The starting design is a 125-residue nanobody for which modelling finds no reliable placement on its target, a Phage-Barnase-EndoU-ColicinE5/D-RelE like nuclease 2 domain-containing protein. Every structure here, and every gain, loss or lack of change in binding, is a computational estimate rather than a measurement.

The target sequence, possibly one domain of the protein, is: MRRLSDYADRDIRLTDERLEHIEQRSEMKGQIDRIEETLQKPDDIRKSEQDEDVFLYYRQYDETRVTEKYLLVVVKIGVDSPFVITAFYTDRIKSGTVVDVE

The starting binder is: QVQLQESGGGLVQAGGSLRLSCAASGGTSSINIMGWFRQAPGKEREFVAASNKAEGIEYYADSVRGRFTISRDNAKNTVYLEMNSLKPEDTAVYYCAAGRDEDVVEVSEEDIDFWGQGTQVTVSS

Residues are numbered sequentially along each chain, not by an antibody scheme. Each candidate is made from the running best and compared with it.

Does the candidate with Ile57 to Trp and Glu58 to Leu outperform the starting design at binding? Yes, it is predicted to, by a wide margin. The binder now has a defined pose. In its CDR2 loop, Trp57 lies against the target's strand residues Val74, Ile85 and Thr86, while the Leu58 backbone hydrogen-bonds to target Asp51. A broad ring on a largely nonpolar patch is a plausible anchor, although the two replacements cannot be credited separately. Both are carried forward.

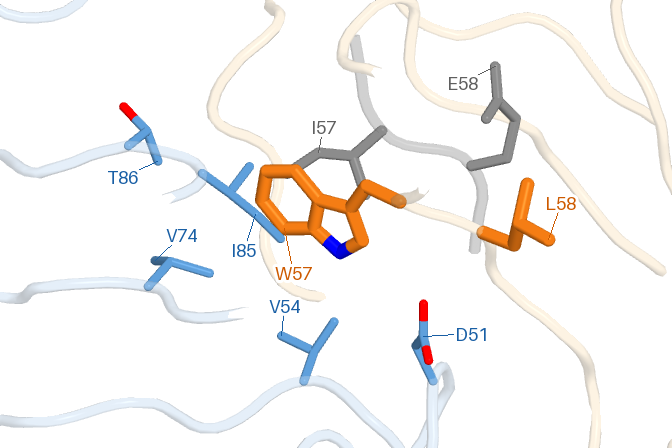
Ile57 to Trp and Glu58 to Leu are shown with old side chains in gray, new ones in orange, and target residues, including Asp51, Val74 and Ile85, in blue. These views use one predicted model apiece and draw its polar contacts as dashes; some don't hold up in repeat predictions, and the text doesn't count them.

After Glu106 to Tyr, how well does this binder bind? Probably far less well than before. Glu106, in CDR3, rests against the target loop at Glu49 and Gln50 and hydrogen-bonds to the Glu49 backbone. With tyrosine, the binder has no dependable pose. The ring may fit this loop less comfortably than a flexible polar chain, and Glu106 stays.

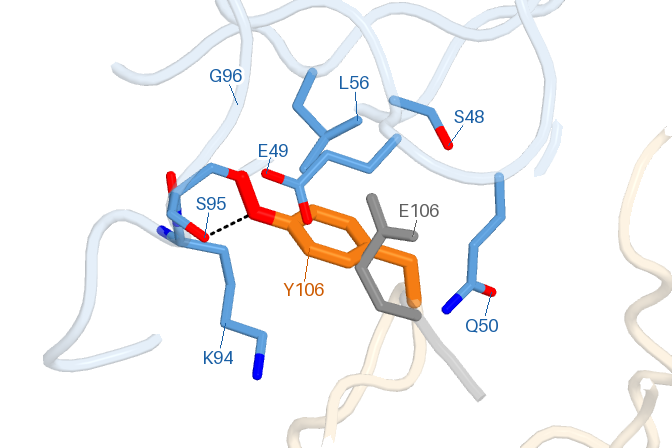
Glu106 to Tyr is shown near target Glu49, Gln50 and Lys94.

Suppose Glu106 to Ile is introduced instead. What happens to binding? It probably weakens sharply. Isoleucine is branched near the backbone and cannot make a side-chain hydrogen bond, and the placement again becomes uncertain. The trouble therefore seems to go beyond aromatic bulk, and the candidate is dropped.

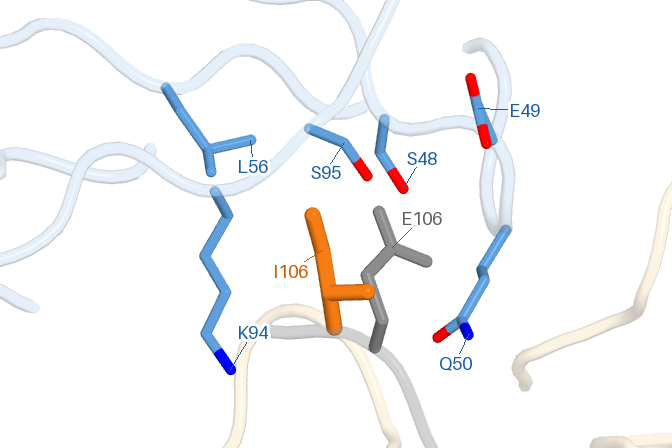
Glu106 to Ile appears with target Ser48, Glu49 and Gln50.

Does Val107 to Leu weaken binding? No, predicted binding looks about the same. Either residue at this CDR3 position hydrogen-bonds to target Gln50 through its backbone, which may explain why a slightly longer nonpolar side chain matters little. The running best keeps Val107.

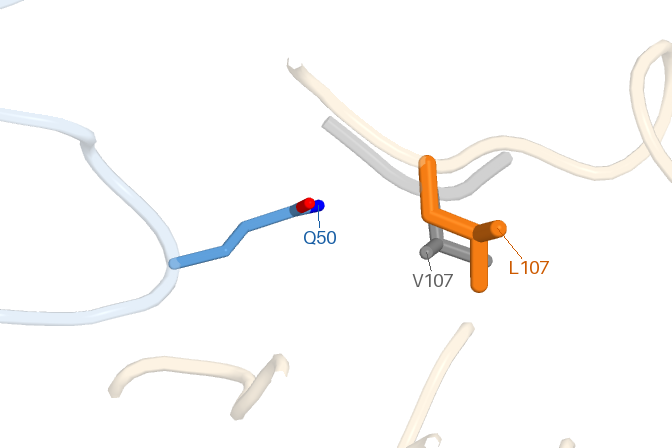
Val107 to Leu is shown beside target Gln50.

Do Leu58 to Asn and Glu102 to Tyr make this binder stickier to the target? No, it is predicted to be much less sticky. In the running best, the Leu58 backbone bonds to target Asp51, and Glu102 in CDR3 touches and hydrogen-bonds to His21 on a target helix. The candidate has no settled pose, so the damage cannot be traced to either replacement. Neither is kept.

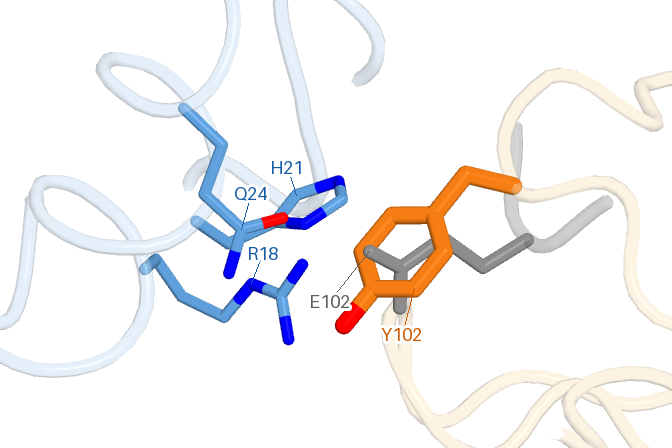
Glu102 to Tyr is shown near target Arg18, His21 and Gln24, with the candidate laid onto the earlier design's pose.

Does the Gly56 to Asp candidate outperform the running best at binding? Yes, the predicted gain is large. This CDR2 position keeps its backbone hydrogen bond to target Lys76 and now has a side chain to lay against target Phe83 and Ile85. Next door, binder Trp57 gains contact with target Val54. Filling the space that glycine leaves empty, and perhaps steadying the loop, could account for the gain. Binder Glu106 loses its hydrogen bond to target Glu49, so that bond appears dispensable. Asp56 is carried forward.

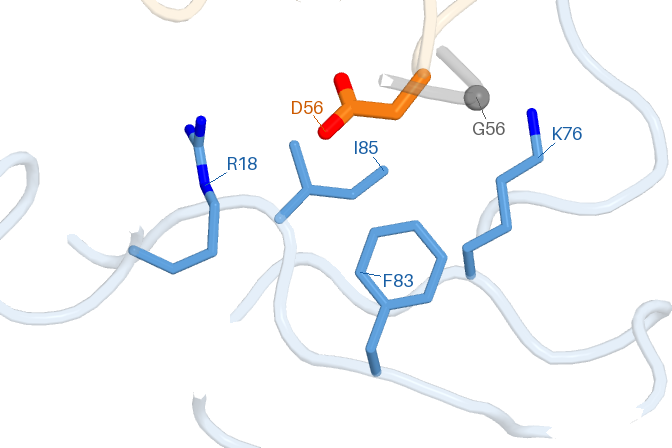
Gly56 to Asp is shown among target Arg18, Lys76, Phe83 and Ile85.

After Glu106 to Arg and Val107 to Ile, how well does the binder bind? Probably far less well. Both original residues meet target Gln50, and without them no trustworthy pose emerges. Given the earlier results at these positions, the charge reversal at 106 is the likelier cause, though it is not tested alone. The running best stands.

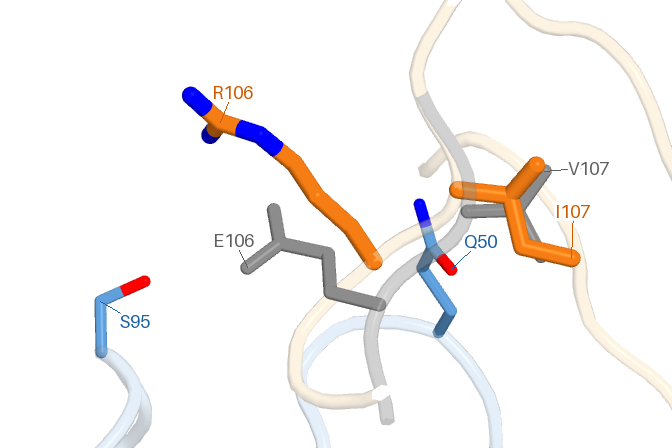
Glu106 to Arg and Val107 to Ile appear near target Gln50 and Ser95, with the candidate laid onto the earlier design's pose.

Suppose Asp103 to His and Val107 to Thr are introduced. What happens to binding? It probably falls steeply. Asp103, in CDR3, forms a salt bridge with target Arg25, hydrogen-bonds to target His21 and Thr86, and touches target Phe88. Histidine lacks the negative charge that suits this site, which may be why the pose becomes uncertain, but the more polar residue at 107 could contribute. Both are discarded.

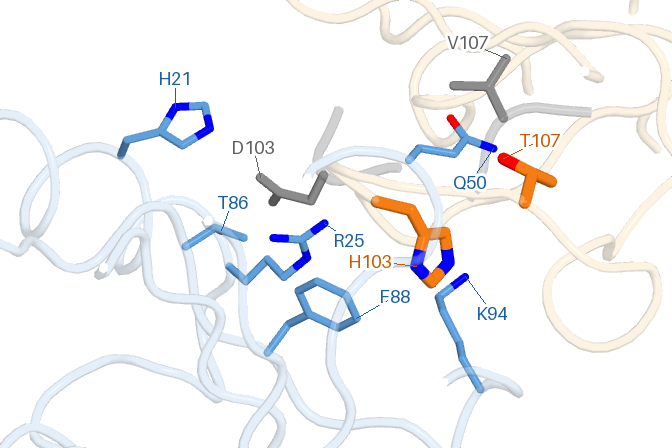
Asp103 to His and Val107 to Thr are shown with target His21, Arg25, Gln50 and Thr86.

Does Leu58 to Thr weaken binding? Yes, it is predicted to. The backbone hydrogen bond to target Asp51 survives, so the contacts do not explain the decline. Leu58 stays.

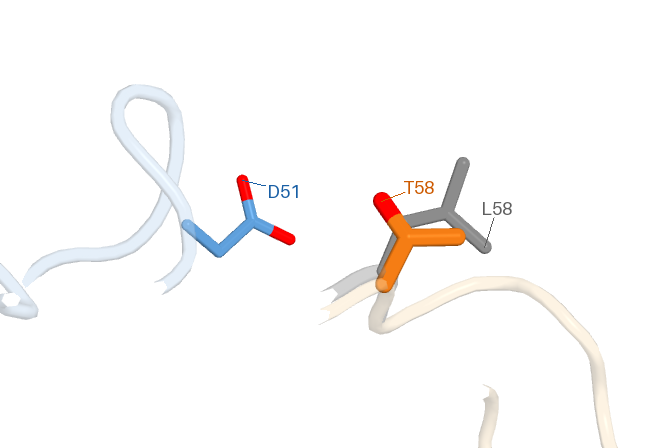
Leu58 to Thr is shown beside target Asp51.

Do Asp56 to Tyr and Asp111 to Ser make the binder stickier? Yes, it is expected to be stickier. Tyr56 preserves the backbone bond to target Lys76 and the contacts with Phe83 and Ile85, a nonpolar pair well suited to a ring. It also reaches target Arg18 with a new hydrogen bond. Position 111, in CDR3, has no lasting target contact before or after. Tyrosine offers the more visible explanation, but an indirect effect of serine remains possible. Both join the running best.

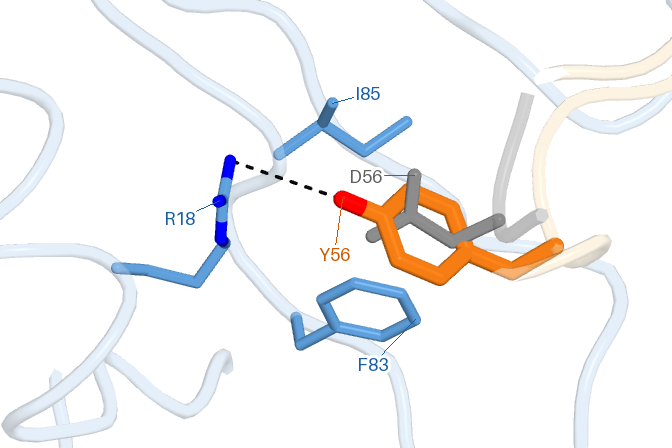
Asp56 to Tyr is shown with target Arg18, Phe83 and Ile85.

Does the Tyr59 to Thr candidate outperform the running best? No, its predicted binding falls far short. Tyr59, in CDR2, lies against target Gln50, and with threonine the binder can no longer be placed reliably. The short side chain probably cannot replace the surface that the ring offers this loop. Tyr59 is retained.

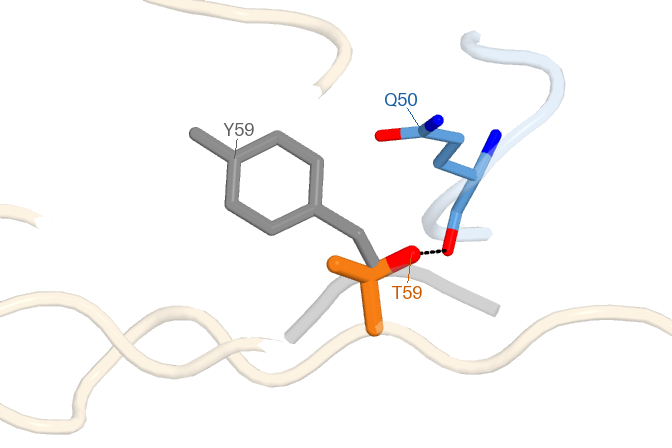
Tyr59 to Thr appears next to target Gln50.

After Trp57 to Tyr, how well does the binder bind? Probably less well than before. Tryptophan spans target Asp51, Val54, Val74 and Ile85, whereas tyrosine keeps the others but misses Val74. Being aromatic seems insufficient without the reach of the larger ring system, and Trp57 stays.

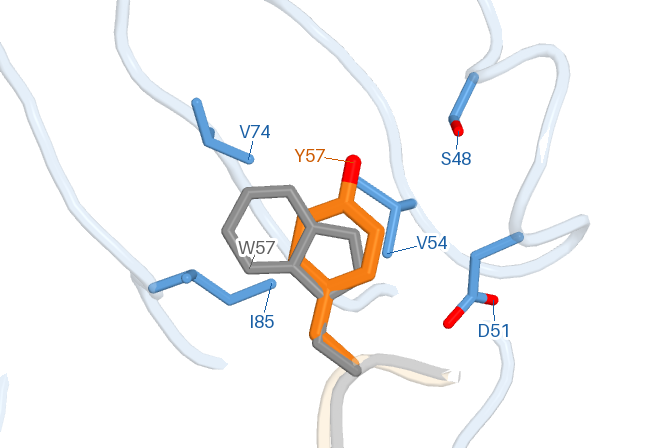
Trp57 to Tyr is shown with target Asp51, Val54, Val74 and Ile85.

Suppose Tyr56 to Gly and Trp57 to Leu are introduced together. What happens to binding? It probably weakens greatly. Gly56 has no steady hold on the target, and Leu57 touches target Lys76 and Ile85 but gives up Asp51, Val54 and Val74. Binder Leu58 also loses its bond to target Asp51, and framework Arg65 loses its salt bridge to target Glu52. CDR3 gains contacts, Val105 with target Phe88 and Glu106 with target Ser48 and Glu49, but these apparently cannot offset a loosened CDR2. The candidate is set aside.

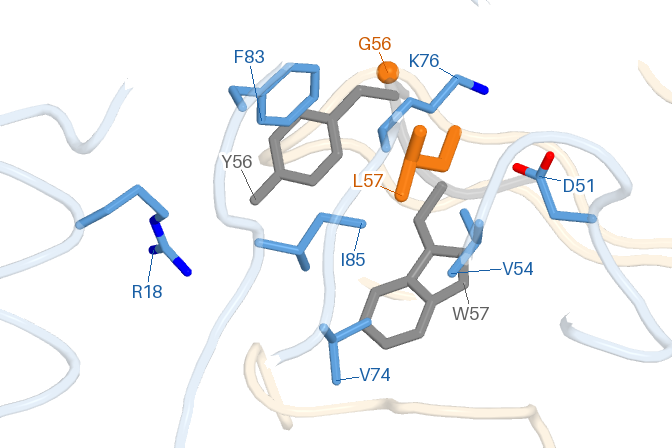
Tyr56 to Gly and Trp57 to Leu are shown with target Arg18, Val54, Val74, Lys76 and Ile85.

Does pairing Tyr56 to Gly with Trp57 to Met weaken binding? Yes, the prediction is that it does. Gly56 keeps the backbone bond to target Lys76 but loses tyrosine's contacts with Arg18, Phe83 and Ile85. Met57 reaches only target Val54 and Ile85. The decline is milder than with leucine in the same background, suggesting that unbranched methionine adapts better to the patch. Neither replacement is kept.

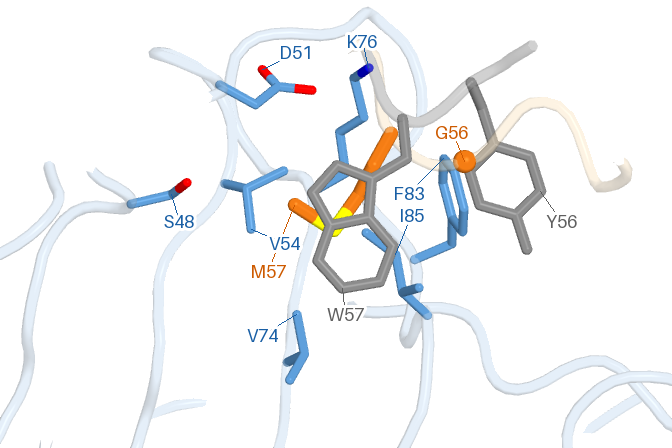
Tyr56 to Gly and Trp57 to Met appear with target Val54, Val74, Lys76, Phe83 and Ile85.

Do Tyr56 to Asn and Asp103 to Tyr make the binder stickier? No, it is computed to be far less sticky, and it has no clear pose. One replacement removes the ring lying on target Phe83 and Ile85, while the other puts a bulky neutral group in place of the carboxylate paired with target Arg25. Either could be costly, and the running best is unchanged.

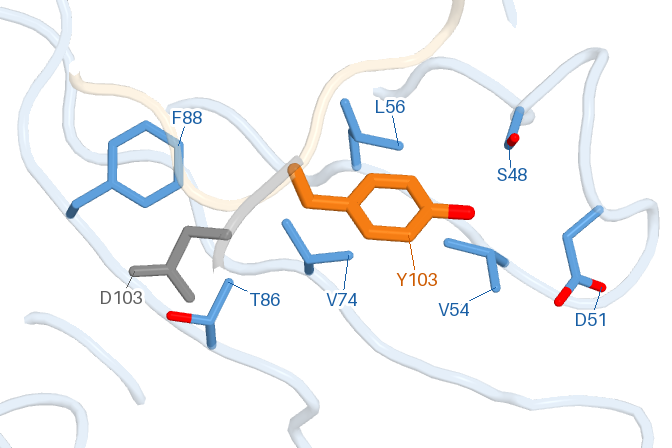
Asp103 to Tyr is shown with target residues including Val54, Leu56, Thr86 and Phe88.

Does the candidate with Glu102 to Phe and Asp103 to Thr outperform the running best? No, it is predicted to bind far more weakly. The two acids' hydrogen bonds to target His21 disappear, as do the bond to Thr86 and the salt bridge to Arg25. Instead, the Phe102 backbone bonds to target Arg25, and Thr103 touches only target Phe88. The binder seems to shift: its Ala54 and Glu55 now engage target His21, while Tyr56 leaves target Lys76, Phe83 and Ile85. The acidic pair may thus help hold CDR2 in position too, and it is retained.

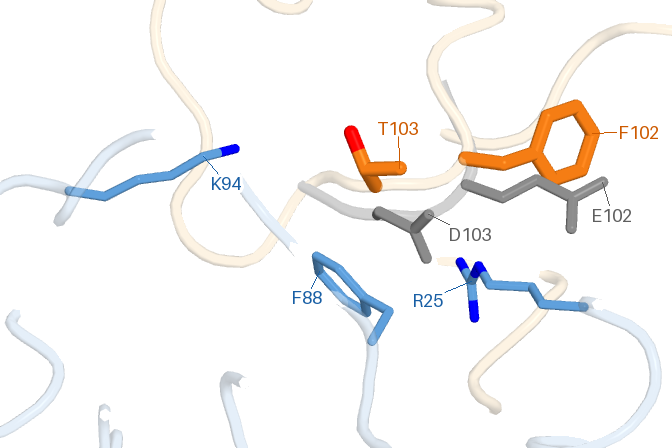
Glu102 to Phe and Asp103 to Thr appear near target Arg25, Phe88 and Lys94, with the old binder laid onto the new pose.

After Leu58 to Asn and Glu106 to Leu, how well does the binder bind? Probably less well than before. Asn58 keeps the backbone bond to target Asp51. Leu106 removes a negative charge close to target Glu49 and touches both Glu49 and Gln50, while binder Tyr56 gains packing against target Arg18. These changes look harmless or helpful, leaving the decline unexplained. Neither replacement is adopted.

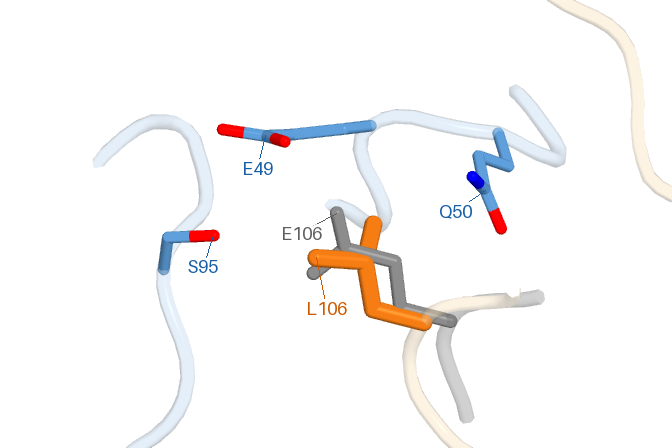
Glu106 to Leu is shown near target Glu49, Gln50 and Ser95.

The best design overall differs from the start by Gly56 to Tyr, Ile57 to Trp, Glu58 to Leu and Asp111 to Ser. Its interface is modelled with confidence, and it is predicted to bind far better than the starting design.

Its sequence is: QVQLQESGGGLVQAGGSLRLSCAASGGTSSINIMGWFRQAPGKEREFVAASNKAEYWLYYADSVRGRFTISRDNAKNTVYLEMNSLKPEDTAVYYCAAGRDEDVVEVSEESIDFWGQGTQVTVSS

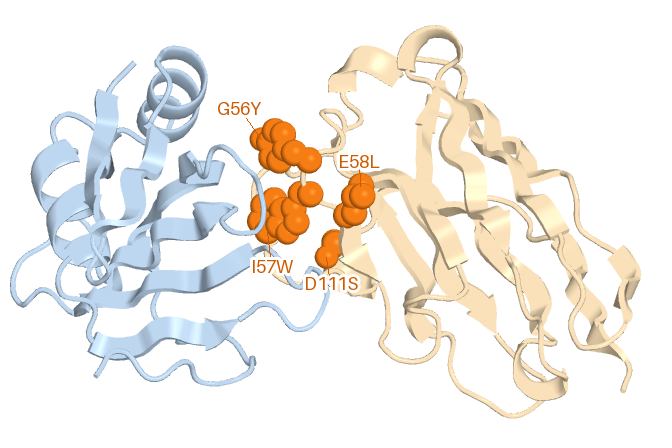
The whole final complex is shown with the target in pale blue, the binder in pale orange, and side chains that differ from the start as orange spheres.

Against this target, the predictions favor a binder whose CDR2 covers the nonpolar strand surface formed by target Val54, Val74, Phe83 and Ile85. Binder position 57 does best with tryptophan. Position 56 benefits from having a side chain, and the best design uses tyrosine, which both packs and hydrogen-bonds. In CDR3, the predictions favor keeping acidic Glu102 and Asp103 by target His21, with Asp103 also pairing with Arg25, although these two are only ever replaced in double changes.

At the target loop from Glu49 to Glu52, the favored binder keeps Leu58, aromatic Tyr59, Glu106 despite the nearby like charge, and valine or leucine at 107, supported by framework Phe47, Tyr60 and Arg65. The predictions argue against shrinking the rings at 57 and 59, returning to glycine at 56, removing the acidic pair, or putting an aromatic or branched nonpolar side chain at 106.